A two-helix minibinder against a MarR family regulator

The surface covered by this binder is mostly helical and belongs to a bacterial MarR family EPS-associated transcriptional regulator. A long helix presents a strip of isoleucine, leucine and tyrosine side chains bordered by charged and polar groups, and a helix nearer the N terminus adds a polar edge.

Target sequence: MNERRIPDEVRYGLLKYLEQHPDASQRDLARELGVSVGKINYCVRALTAKGLVKADAFKNSRNKSAYMYVLTPKGIEAKIQLTYEFLRWKITEHDILLDQIEALRREIKSFDGEENSATEQPA

The binder has 66 residues and lays two helices against this surface.

Starting sequence: MRTERGKEFVEELRKGLAEERRFALERVDDEGSPRVDAAFARPFEFLSEYRERLEREERAEEERED

Computed backbone of the complex, before any changes:
């Protein structure tokens, strides 16, 4: 991976993980997504600036400056758009694989050298 | 067999998408719910279109019987 930019995959992973774990720290996000904390910080700030995420400061007796990163409805919509893009890509990959398997099946059948109706094919 | 595997794959994707939809709608109020729900229309429609394609291929395979 030679990306200097934040790829769509990282953006998707961030939105998805925050949807499920709004109390995740930036270190948690970095560990989960396999990127630096600096990149996480940059991405979270970019998403916040676009109105996709809100950083809610909250406190409890154990933690003076904990953050909760909450997806806005716009943020959830953005995640769904990325889901759709990845879904299209996955279907395309799956179609290609199936075509390759079918081509191999035809090669195996031609090795038999017997074109016949004796194969189970009454349909 | 090819189309059967494709239909299984689509069903897995659809189940996952339905789960994501339920989860997302639980996280928004009535004000945000229409936007989130509307956003799911496109991916679900895409999966339905792909399943219909696989069903057409399955019928074509049955007609080709060897």
């Amino acid at each position: 991976m030679n990306e200097r930019r934040i790829p769509d995959e990282v953006r998707y992973g961030l939105l998805k993980y925050l949807e499920q774990h709004p109390d995740a720290s930036q270190r948690d996000l970095a560990r989960e997504l396999g990127v630096s904390v600096g990149k996480i910080n940059y991405c979270v700030r970019a998403l916040t600036a676009k109105g996709l995420v809100k950083a809610d400061a909250f406190k409890n007796s154990r933690n003076k400056s904990a953050y909760m990163y909450v997806l806005t409805p716009k943020g959830i919509e953005a995640k769904i758009q990325l889901t759709y893009e990845f879904l299209r890509w996955k279907i395309t990959e799956h179609d290609i694989l199936l075509d390759q398997i079918e081509a191999l099946r035809r090669e195996i059948k031609s090795f038999d050298g017997e074109e016949n109706s004796a194969t189970e094919q009454p349909a | 067999m090819r189309t059967e595997r494709g239909k299984e794959f689509v069903e897995e994707l659809r189940k996952g998408l339905a789960e994501e939809r339920r989860f997302a709608l639980e996280r928004v109020d009535d004000e945000g719910s229409p936007r989130v729900d509307a956003a799911f229309a496109r991916p679900f429609e895409f999966l339905s279109e792909y399943r219909e394609r696989l069903e057409r291929e399955e019928r074509a395979e049955e007609e080709r019987e060897d």

Nothing here has been assayed: all structures and effects on binding are computed predictions. Each mutant is made from the best design so far, called the reference, and compared with it.

1. The F23I, F46L mutant shows better predicted binding. On the binder's second helix, Leu46 keeps the phenylalanine's contacts with target Tyr84, Arg88 and Ile91 and also reaches Leu87. On the first, Ile23 stays against target Glu19 but lets go of Gln20. Elsewhere, binder Glu20 and Tyr50 gain hydrogen bonds to target Thr83 and His94 respectively, while binder Leu13 leaves Ile91. Leucine may fit the hydrophobic strip better, though this mutant cannot divide the credit. Both replacements enter the reference.

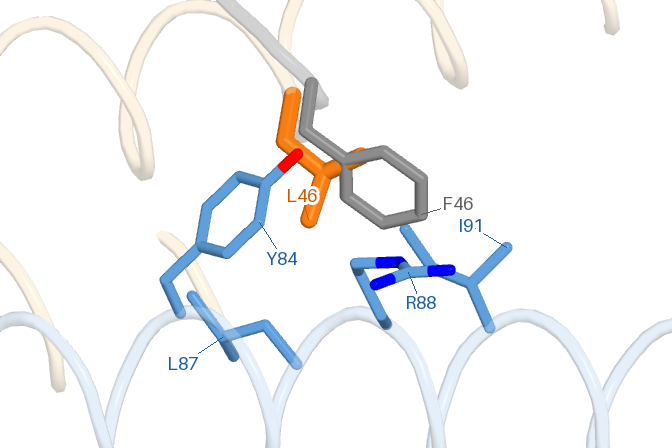
F46L beside target Tyr84, Leu87, Arg88 and Ile91, with the old side chain gray, the new one orange and target residues blue. Dashes in these pictures mark polar contacts in a single prediction; the description keeps to bonds found in a majority of the models.

2. The F40K, R42K mutant is judged far worse than the reference in predicted binding, and no reliable complex emerges. In the reference, binder Phe40 covers target Ile80, while Arg42 lies against target Tyr84 and hydrogen-bonds to it and to Gln81. A charge over isoleucine is a plausible liability, but either lysine could be responsible. Neither is kept.

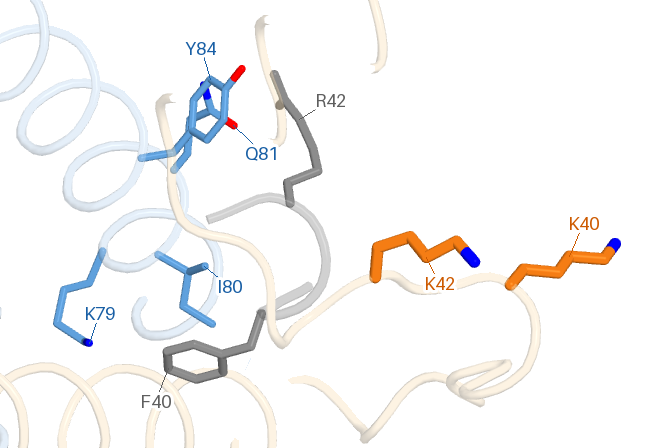
F40K and R42K, overlaid on the reference pose, with target Lys79, Ile80, Gln81 and Tyr84.

3. Following F9S and E20V, the complex is predicted to be far less stable, and its geometry is uncertain. Both sites lie on the binder's first helix. Phe9 rests against target Lys90 and His94, and Glu20 pairs with target Lys16 and Lys79 while hydrogen-bonding to Tyr12 and Thr83. Serine lacks the ring's surface and valine can make none of these polar bonds, so either loss may matter. The reference stands.

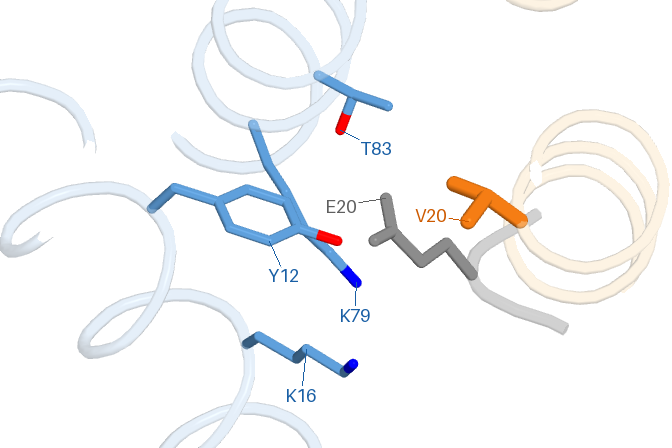
E20V among target Tyr12, Lys16, Lys79 and Thr83.

4. A24S is a predicted improvement on the reference. Ala24, on the binder's first helix, only grazes target Glu19 and Ile76, whereas serine hydrogen-bonds to Glu19 and Lys79. A turn away, binder Glu20 settles against target Lys79 and Thr83 and gives up its bonds to Tyr12 and Lys16. A hydroxyl can both donate and accept hydrogen bonds, which probably suits this gap between an acid and a base. Ser24 is carried forward.

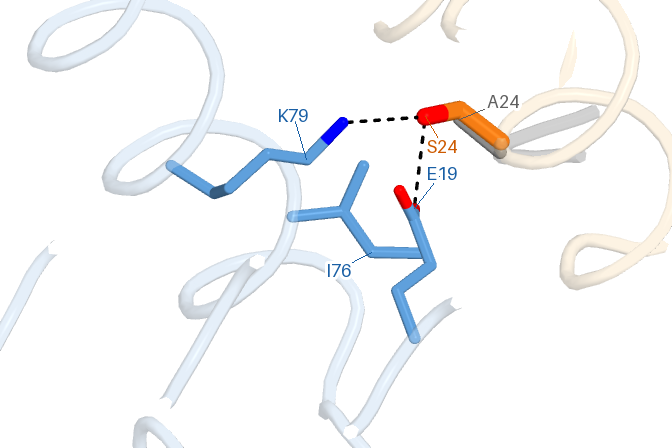
A24S with target Glu19, Ile76 and Lys79.

5. The F40Y mutant shows essentially unchanged predicted binding. The ring still covers target Ile80, and its new hydroxyl bonds to Lys79. Binder Glu20 recovers its bonds to target Tyr12 and Lys16 but sits less closely against Lys79, and binder Arg2 loses its salt bridge to target Asp99. The gains and losses may simply cancel. The reference retains Phe40.

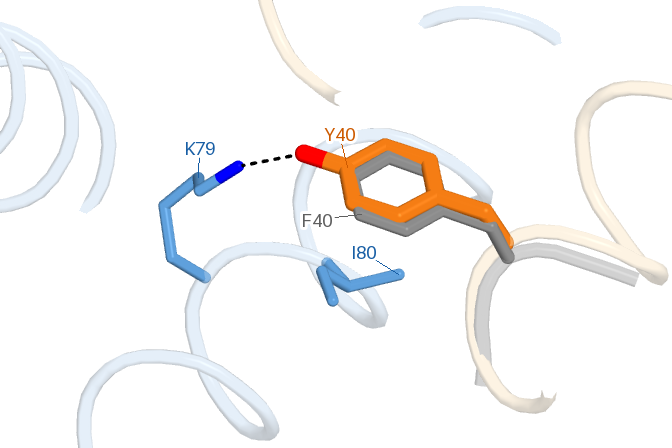
F40Y next to target Lys79 and Ile80.

6. Set against the reference, E20H is predicted to bind far worse, with no dependable placement on the target. The binder's glutamate forms a salt bridge with target Lys79 and a hydrogen bond with Thr83. Histidine has no negative charge, and its ring probably cannot reproduce that arrangement. Glu20 stays.

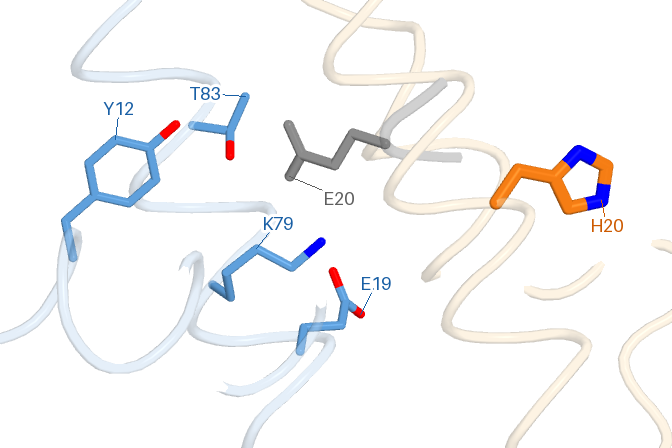
E20H, overlaid on the reference pose, with target Tyr12, Glu19, Lys79 and Thr83.

7. After R27K and L46E, the modelled complex is far less stable and has no well-defined structure. Binder Arg27 lies along target Glu19 and hydrogen-bonds to its backbone, which the shorter lysine might fail to do. Glutamate at 46 is the likelier problem, since it would bring a charge against target Leu87 and Ile91, but the effects are not separated. Both replacements are dropped.

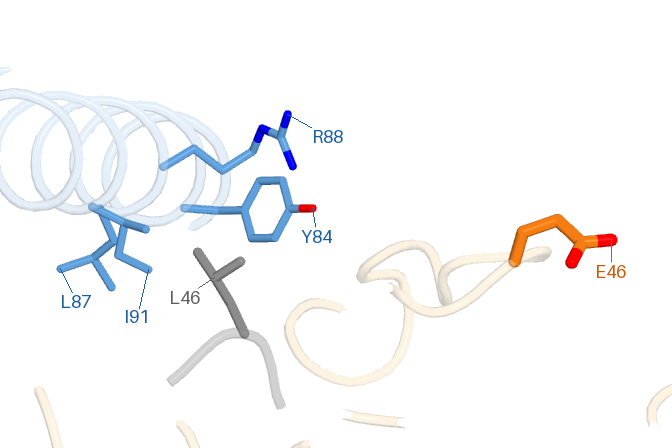
L46E, overlaid on the reference pose, with target Tyr84, Leu87, Arg88 and Ile91.

8. R42K brings no appreciable change from the reference in predicted binding. Lysine still lies against target Tyr84 but lacks the arginine's hydrogen bonds to Gln81 and Tyr84, which therefore seem dispensable. Binder Arg2 also loses target Asp99 and approaches the like-charged Arg105. Although the binder now carries Ser24, this result points to F40K as the main fault in mutant 2. Arg42 is retained.

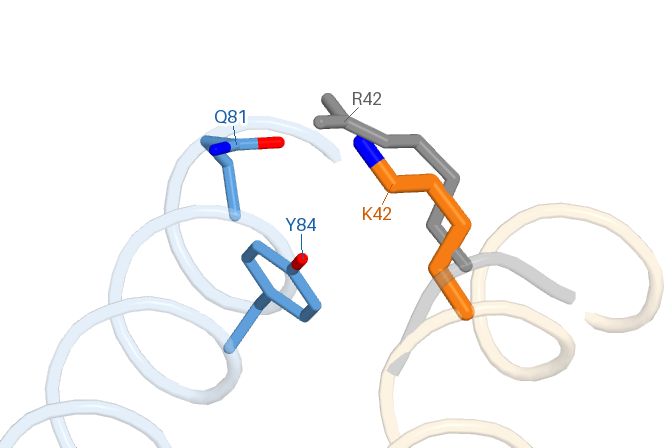
R42K beside target Gln81 and Tyr84.

9. The F9Y, R42F mutant shows far poorer predicted binding and cannot be positioned with confidence. Tyrosine adds a hydroxyl where binder Phe9 meets target Lys90, Ile91 and His94, perhaps without room or a partner for it. Phenylalanine at 42 puts a rigid ring in place of a flexible, charged chain beside target Tyr84. Either could spoil the fit, and neither is adopted.

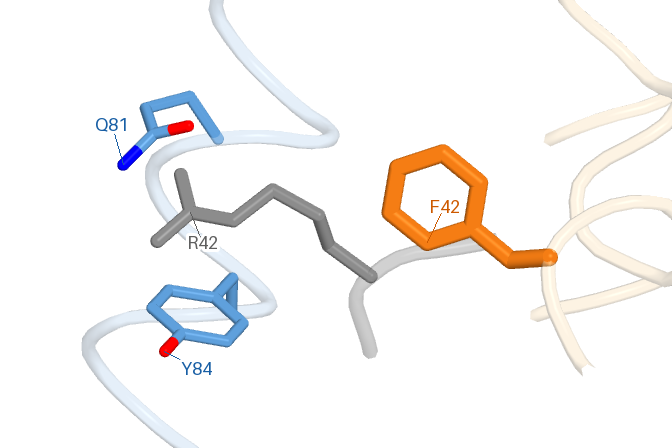
R42F, overlaid on the reference pose, with target Gln81 and Tyr84.

10. Compared with the reference, the V28Y, L46M mutant is judged worse in computed binding. Val28, in the binder's loop, only brushes target Ile76, while tyrosine lies against Ile76 and Pro73 and hydrogen-bonds to the Pro73 backbone. Met46 touches the same target residues as leucine, and binder Arg2 loses its salt bridge to Asp99. The contacts do not clearly explain the decline, and the reference is unchanged.

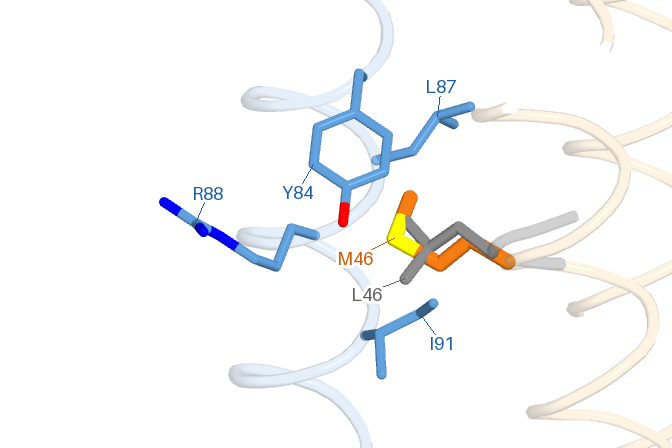
L46M against target Tyr84, Leu87, Arg88 and Ile91.

11. With E20D and Y50R, the complex is expected to be far less stable, and its arrangement is unresolved. Aspartate keeps the charge of binder Glu20 but may fall short of target Lys79 and Thr83. Binder Tyr50 spans target Ile91, His94 and Asp95, hydrogen-bonding to the histidine and aspartate. Arginine could pair with Asp95 but lacks the ring's nonpolar face. The loss cannot be assigned to one replacement, and both are discarded.

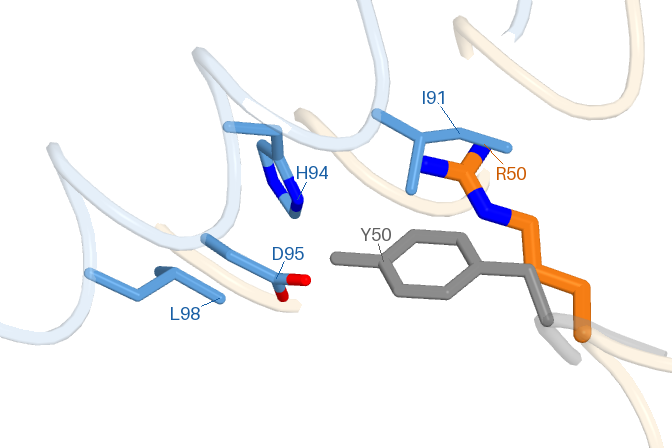
Y50R, overlaid on the reference pose, with target Ile91, His94, Asp95 and Leu98.

12. V36Q with R42I is a large predicted regression from the reference, leaving no trustworthy model of the complex. Val36, on the binder's second helix, makes a nonpolar contact with target Ile76, where an amide would probably be less at home. Isoleucine at 42 is short and branched, and may not lie along target Tyr84 as arginine and lysine do. Neither is kept.

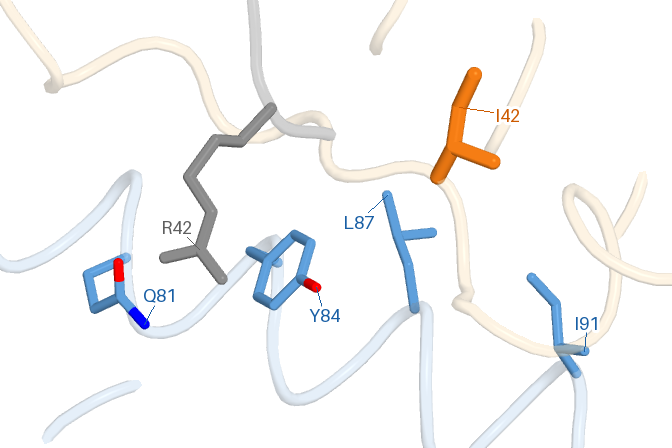
R42I, overlaid on the reference pose, with target Gln81, Tyr84, Leu87 and Ile91.

13. The L47W, R53V mutant shows far poorer binding in the prediction, which finds no secure orientation for it. On the binder's second helix, Leu47 meets target Leu87 and Arg53 forms a salt bridge with target Asp95. Tryptophan may overfill the first site, and valine removes the charge at the second. Their shares in the result are unknown, and the reference stands.

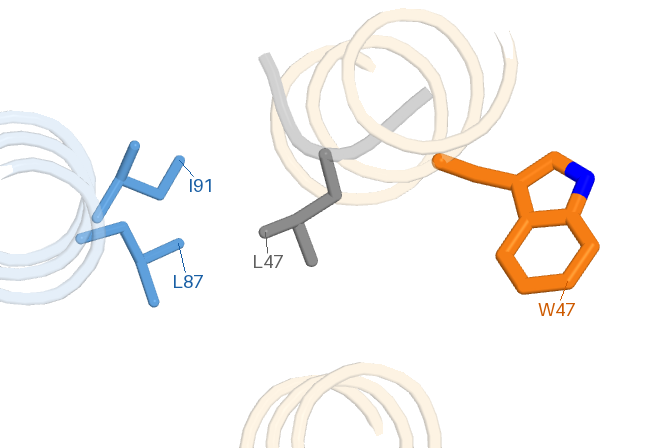
L47W, overlaid on the reference pose, with target Leu87 and Ile91.

14. The E20R, S24R mutant is judged far worse than the reference in predicted binding, and its position is uncertain. Binder Glu20 and Ser24 both engage target Lys79. Arginines would bring bulk and positive charge up to that lysine, so crowding and repulsion are likely causes. Both replacements are set aside.

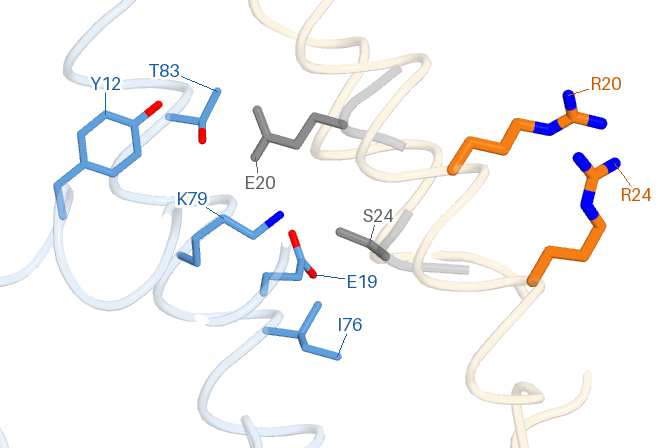
E20R and S24R, overlaid on the reference pose, with target Tyr12, Glu19, Ile76, Lys79 and Thr83.

15. Following L46F, the complex is predicted to be far less stable, with no reliable structure. This restores the starting residue where binder Leu46 meets target Tyr84, Leu87, Arg88 and Ile91, and so isolates the value of leucine in the present reference. The broad ring probably fits the strip poorly, although the contacts do not explain why a residue accommodated at the start now costs so much. Leu46 stays.

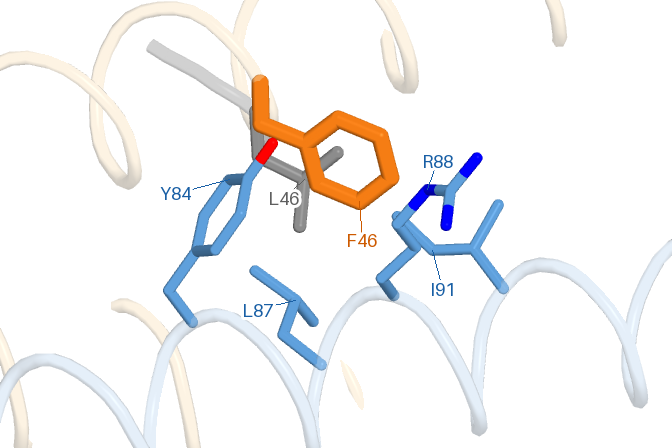
L46F, overlaid on the reference pose, with target Tyr84, Leu87, Arg88 and Ile91.

16. A39L makes little difference to predicted binding relative to the reference. On the binder's second helix, leucine keeps the alanine's contact with target Ile80 and extends to Glu77. Binder Arg35 also closes against Glu77, while Arg42 loses its hydrogen bond to target Gln81. The site appears to have room for a larger side chain without rewarding it, and Ala39 is retained.

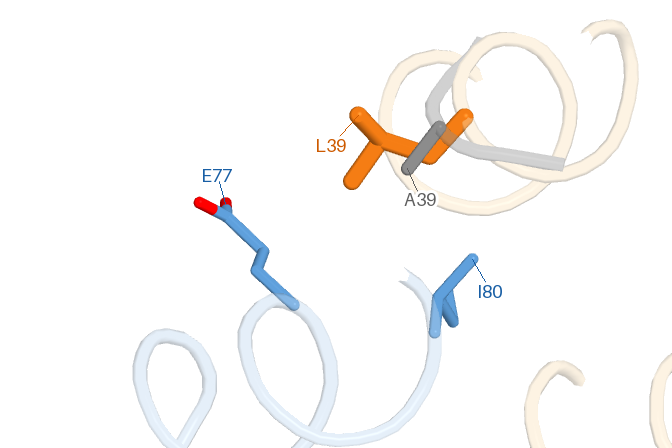
A39L beside target Glu77 and Ile80.

The best design overall is mutant 4, which carries F23I, A24S and F46L. It is predicted to bind far better than the starting design, and its interface is modelled with confidence.

Final sequence: MRTERGKEFVEELRKGLAEERRISLERVDDEGSPRVDAAFARPFELLSEYRERLEREERAEEERED

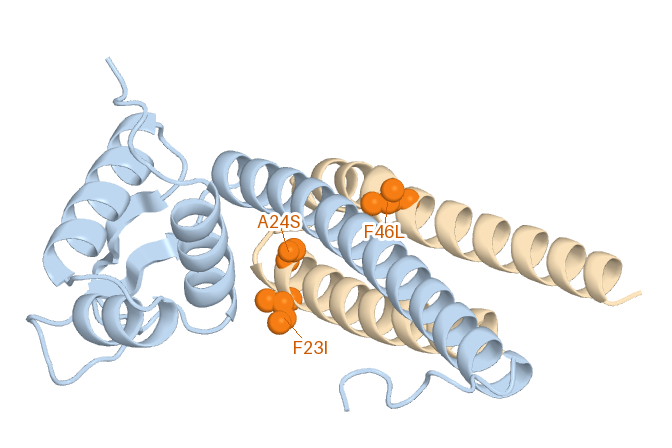
The whole final complex, with the target pale blue, the binder pale orange and the side chains that differ from the start as orange spheres.

The predictions favor a binder that covers the target's hydrophobic strip with nonpolar side chains of suitable shape. The clearest case is binder position 46, where leucine is strongly preferred to phenylalanine against target Tyr84, Leu87, Arg88 and Ile91. Position 40 takes either phenylalanine or tyrosine over target Ile80. At the polar edge, the predictions favor glutamate at 20 for target Lys79 and Thr83, and serine at 24 between target Glu19 and Lys79. Every mutant lacking Glu20 fares far worse, though only histidine is tested alone.

Binder position 42 accepts arginine or lysine along target Tyr84, and position 39 accepts alanine or leucine. The binder's nonpolar Phe9, Val36 and Leu47, its hydrogen-bonding Arg27 and Tyr50, and its salt-bridging Arg53 are prudent to keep, but the evidence for them, as for Ile23, comes only from paired replacements. The changes that appear best avoided are new charge over the hydrophobic strip, larger rings near target Leu87 and positive charge beside target Lys79. An added contact or hydrogen bond does not by itself ensure better predicted binding.